# Fitting a minibinder to a Bacteroidota adhesin domain

The binder covers a patch of short strands and connecting loops on an adhesin domain-containing protein from Bacteroidota, a surface mixing small hydrophobic, polar and charged side chains.

Target sequence: MNILQIKSGKIEIRKDNGSLVRTIGNGDAVSADFNSDQSLVAITTVKGKVEIRKENGSLVRTIGNGDATNARWHGSDIAITTTKGKTELRKENDSLIRTL

The starting design is a helical minibinder of 80 residues: SEDFREVRAMREFAELFARVAPEQFRSRSRSERAAWLRGLFRNYVANLRAQGEASPELRNAEVTDEAIERLMRLVRRLAQ

All structures and effects here are computed predictions, not measurements. Each trial makes swaps in the binder and is compared with the template, the best design so far.

## Trial 1

How does the starting design respond to N43D/E53K?

Prediction: It scores far below the template. Binder N43, on helix 3, hydrogen-bonds to target S31, N70 and the T69 backbone, while loop residue E53 grazes target Q5 and K7. The variant cannot be placed reliably. Either new charge could be responsible.

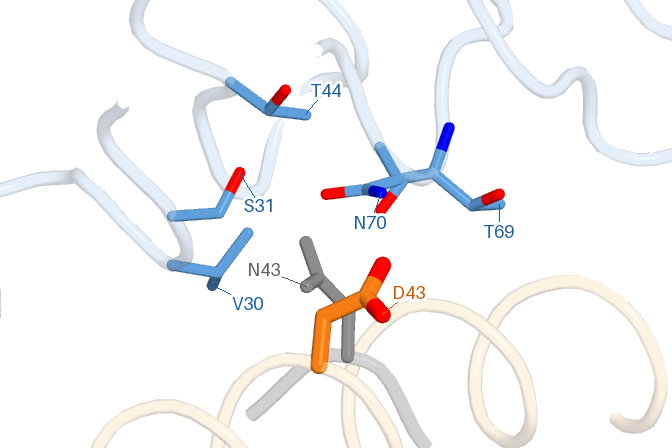
N43D by target S31, T69 and N70, with the old side chain gray, the new one orange and target residues blue. Each close-up shows one of several predicted models, with close polar atoms joined by dashes; the text follows the consensus of the predictions, so the two can differ.

## Trial 2

What follows from F13R/R28D?

Prediction: A large loss, with no dependable binding arrangement. Binder F13, on helix 1, lies at the edge of target V30, and loop residue R28 has no lasting contact. Arginine may suit that valine poorly, but the swaps cannot be separated.

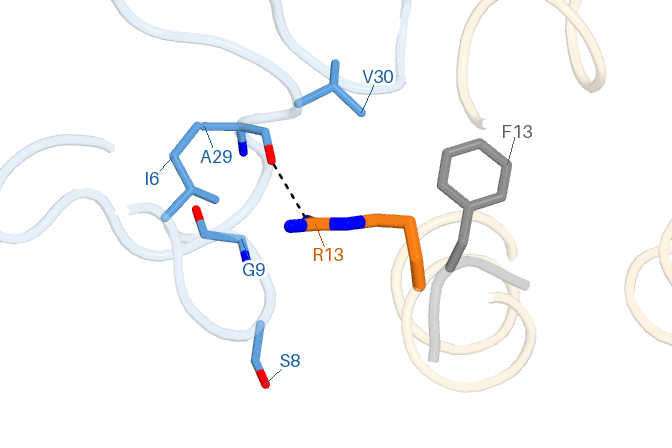
F13R near target G9, A29 and V30.

## Trial 3

What does N43D do alone?

Prediction: It comes out far behind. D43 still rests against target N70, but the hydrogen bonds to target S31, N70 and T69 disappear, as does packing on target V30. Asparagine both donates and accepts hydrogen bonds, whereas aspartate only accepts and is costly to bury. This swap could by itself account for trial 1.

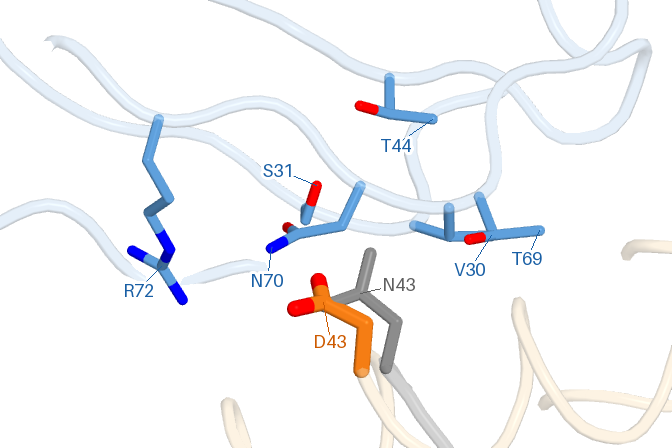
N43D among target V30, S31, T69 and N70.

## Trial 4

Where does Q51E/E53T leave the design?

Prediction: Far below the template. On helix 3, E51 keeps the glutamine's packing on target Q5 and its hydrogen bond to the target I6 backbone. T53 loses touch with the target, and binder N43 loses its bond to target N70. These changes only partly explain so large a drop.

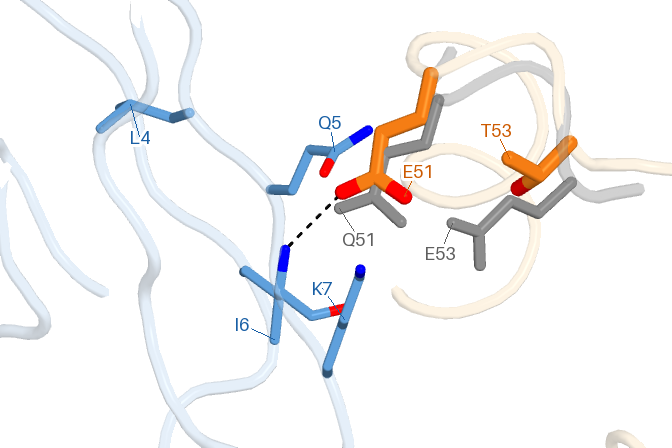
Q51E/E53T beside target Q5, I6 and K7.

## Trial 5

How does V20A/N47Q fare?

Prediction: It comes out ahead and becomes the template. On helix 3, N47 only skims the target, but the longer Q47 packs against target I6 and S31 and hydrogen-bonds to the target A32 backbone. On helix 1, A20 gives up most of valine's contact with target D28, V46 and K47. Binder L16 now meets target D28, and binder E53 forms a salt bridge with target K7. Glutamine's reach is a plausible cause, though neither swap is tested alone.

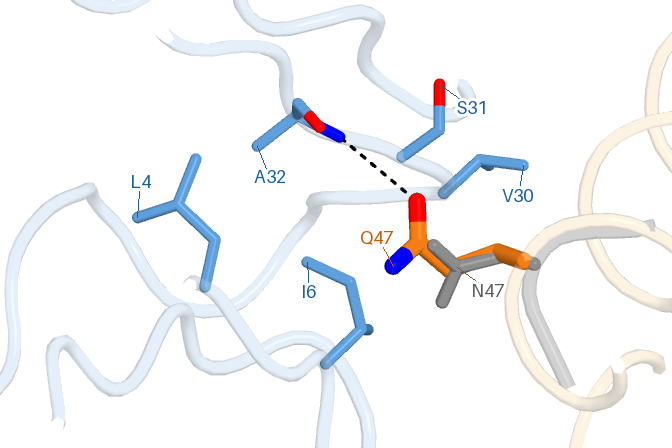
N47Q next to target I6, S31 and A32.

## Trial 6

What is the effect of R19K/Q47Y?

Prediction: The pair is expected to hurt badly. Binder R19, on helix 1, hydrogen-bonds to the target G27 backbone, while K19 holds no stable contact. Y47 keeps the glutamine's contacts and adds packing on target A32. The lost arginine bond is a reasonable suspect, although tyrosine's bulk may also cost something.

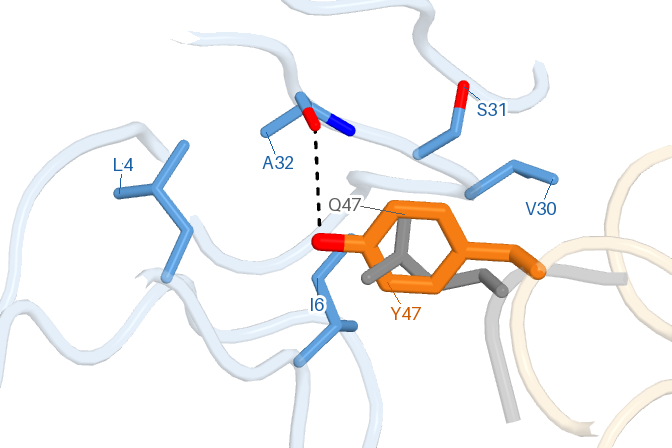
Q47Y against target I6, S31 and A32.

## Trial 7

What happens with R28I/L40K?

Prediction: The design falls far behind, and its position on the target becomes uncertain. Binder R28 has no regular partner, but L40, on helix 3, sits against target V46 and T69. Burying a lysine charge there is the likelier problem.

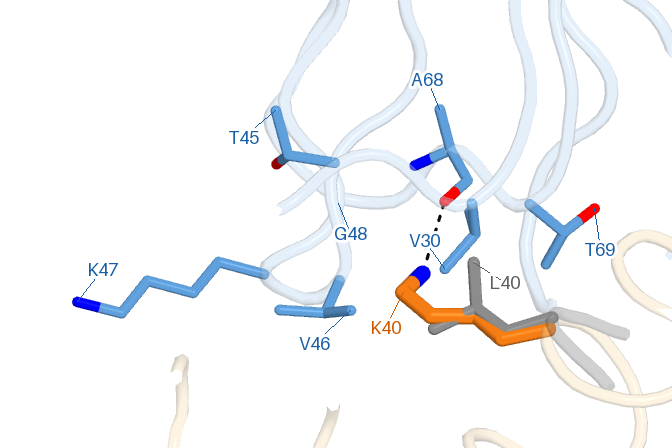
L40K facing target V46 and T69.

## Trial 8

How does W36L/G39S, on helix 3, compare?

Prediction: About level, so the template stays. Binder W36 lies across target K47, G48 and T83, whereas L36 only brushes T83, and binder L40 loses target V46. S39 packs against target T69, which glycine hardly reaches. Gains and losses may cancel.

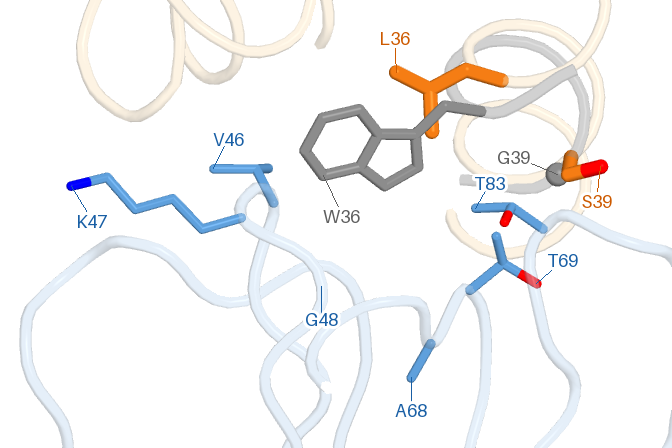
W36L/G39S near target K47, G48, T69 and T83.

## Trial 9

What does F17Y, on helix 1, change?

Prediction: It scores above the template and replaces it. F17 is by now only loosely touching target V46, and Y17 packs against it. Binder A20 also settles onto that valine, and binder W36 reaches target D67. The added hydroxyl makes no evident hydrogen bond to the target, so the benefit may come from better seating.

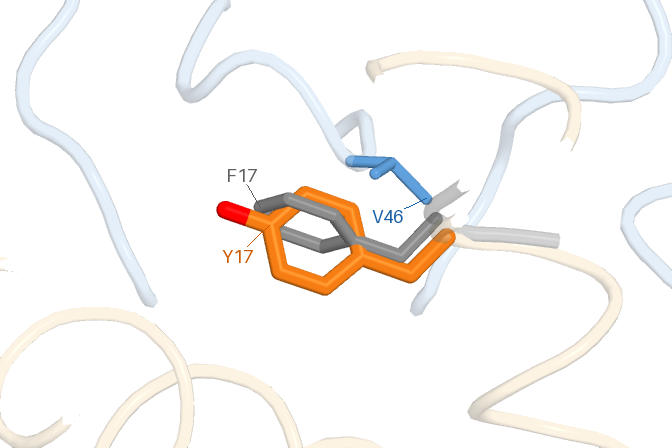
F17Y beside target V46.

## Trial 10

What comes of A9P/Q51S/A79L?

Prediction: A gain, and all three swaps carry forward. Binder positions 9 (helix 1) and 79 (helix 5) stay clear of the target. S51 gives up the hydrogen bond to the target I6 backbone and only skims target L4 and Q5. Meanwhile, binder F13 packs on target V30 and binder E53 on target Q5. A smaller residue 51 might let them approach, but no swap can be credited individually.

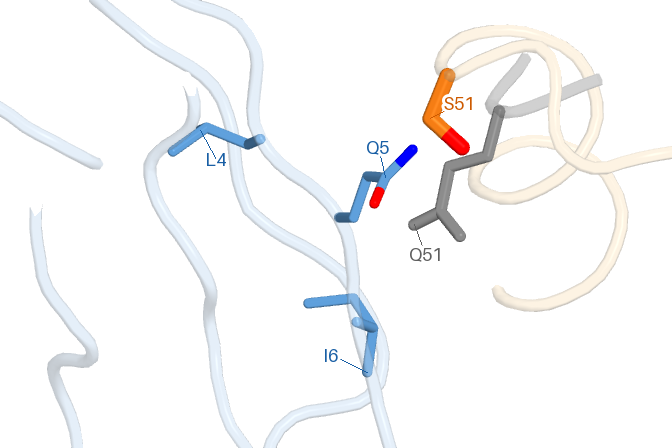
Q51S by target L4, Q5 and I6.

## Trial 11

How does helix 3 take A35R/W36A?

Prediction: The variant comes out behind. R35, like the alanine, scarcely reaches target T83, and A36 cannot replace tryptophan's cover of target G48, D67 and T83. Binder F13 and N43 lose packing on target V30, despite new contacts elsewhere. Since leucine is tolerated in trial 8 alongside G39S, alanine may simply be too small.

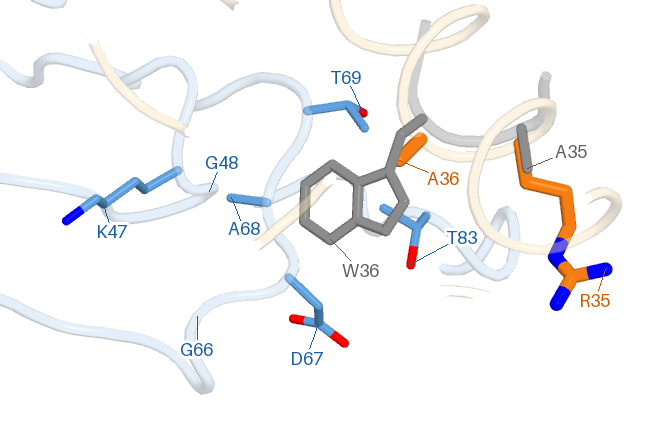
A35R/W36A near target G48, D67 and T83.

## Trial 12

What about L16I, on helix 1?

Prediction: It is expected to hurt. L16 spans target G9, D28 and V46, while I16 trades V46 for target S8. Binder A20 also leaves target V46, and binder N43 loses its hydrogen bond to target S31. Branching nearer the backbone apparently shifts the fit, even at equal size.

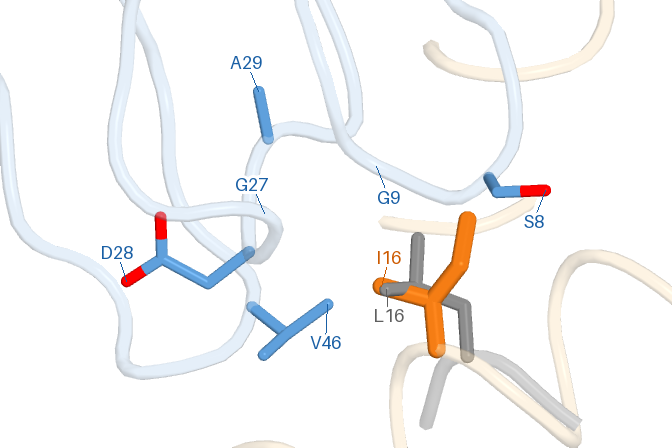
L16I among target S8, G9, D28 and V46.

## Trial 13

Where does F13Y/L16F land?

Prediction: Far behind, without a credible docked structure. Binder F13 rests on target V30, and L16 fits against the target loop at G9. An added hydroxyl or a bulkier ring could crowd this spot.

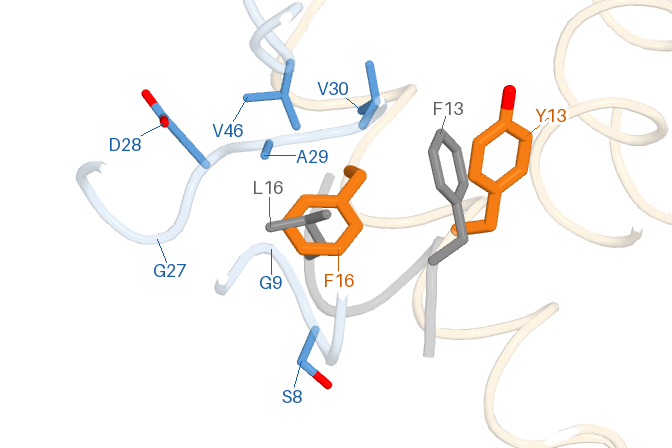
F13Y/L16F near target G9, D28, V30 and V46.

## Trial 14

What results from R19K/N43L?

Prediction: A large loss. K19 drops arginine's hydrogen bonds to the backbone of target S8 and G27. L43 packs on target V30, S31 and N70, but its side chain cannot hydrogen-bond, and binder Q47 loses its bond to target A32. New bonds to target K47 do not compensate. Together with trial 3, this suggests that position 43 needs an amide, though R19K may share the blame.

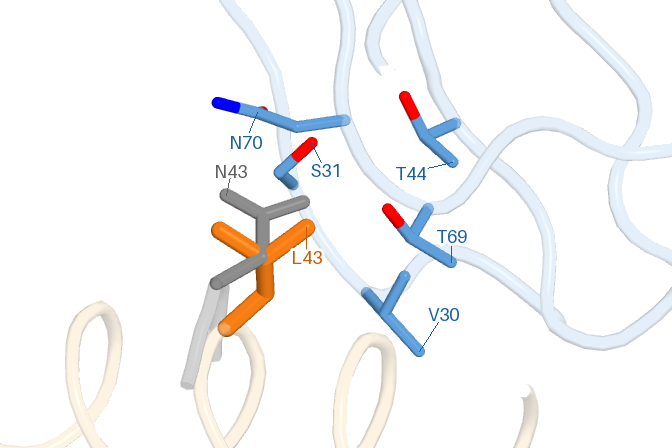
N43L among target V30, S31, T69 and N70.

## Trial 15

How does Y17F/L40V perform?

Prediction: It scores far below the template. F17 still packs on target V46, but the shorter V40 trades that contact for target V30. Binder N43 loses packing on target V30 and T69 and its bond to target S31. Undoing trial 9 probably contributes, and valine may disturb the seating of helix 3.

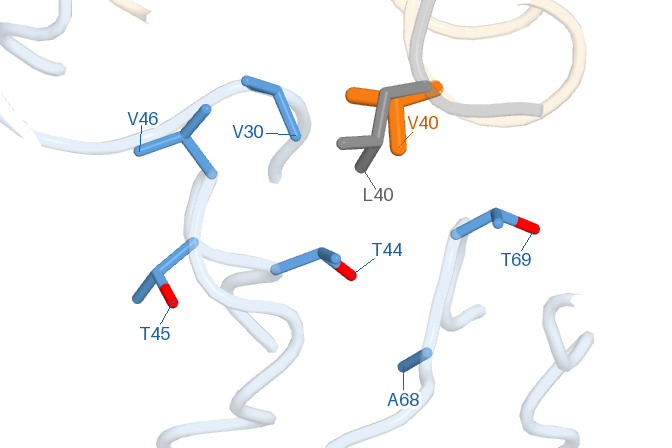
L40V near target V30, V46 and T69.

## Trial 16

What is the outcome of Y17H/G39K?

Prediction: A steep loss, with no trustworthy placement. Binder Y17 packs on target V46, and G39 sits just off target T69. Histidine is smaller and more polar than tyrosine, and lysine may not fit where serine does. Either could be the cause.

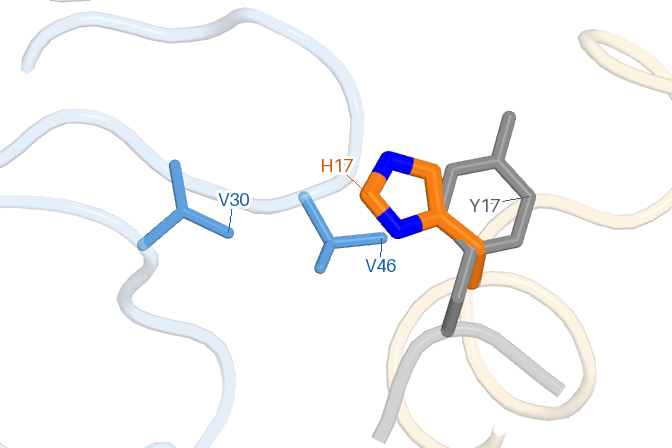
Y17H near target V30 and V46.

## The final design

The best design comes from trial 10 and carries A9P/F17Y/V20A/N47Q/Q51S/A79L. It scores far above the start, with a confidently predicted interface.

Final sequence: SEDFREVRPMREFAELYARAAPEQFRSRSRSERAAWLRGLFRNYVAQLRASGEASPELRNAEVTDEAIERLMRLVRRLLQ

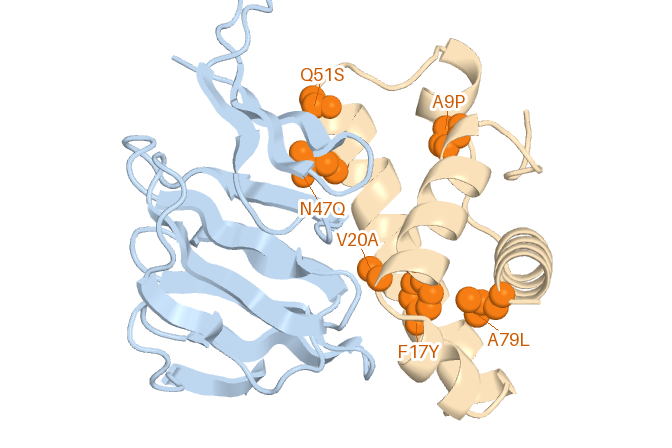
The final complex, with the target pale blue, the binder pale orange and side chains that differ from the start as orange spheres.

## What this target wants

The predictions favor hydrophobic cover for target V46 from binder L16, Y17, A20 and L40, with F13 on target V30. Shape matters: leucine beats isoleucine at binder position 16, and tyrosine beats phenylalanine at 17. Binder W36 covers target G48, D67 and T83, though leucine paired with S39 does about as well.

Around this core, the predictions favor hydrogen bonds: binder N43 to target S31, T69 and N70, binder Q47 to the target A32 backbone, and binder R19 to the target S8 and G27 backbone. Binder E53 supplies an acid for target K7.

The clearest swaps to avoid are N43D and L16I, each a predicted loss alone. Tested only in combination, and so less certain, are new positive charges at binder positions 13, 39 or 40, lysine at 19, a ring at 16, smaller residues at 17 or 40, alanine at 36, leucine at 43 and removal of the acid at 53.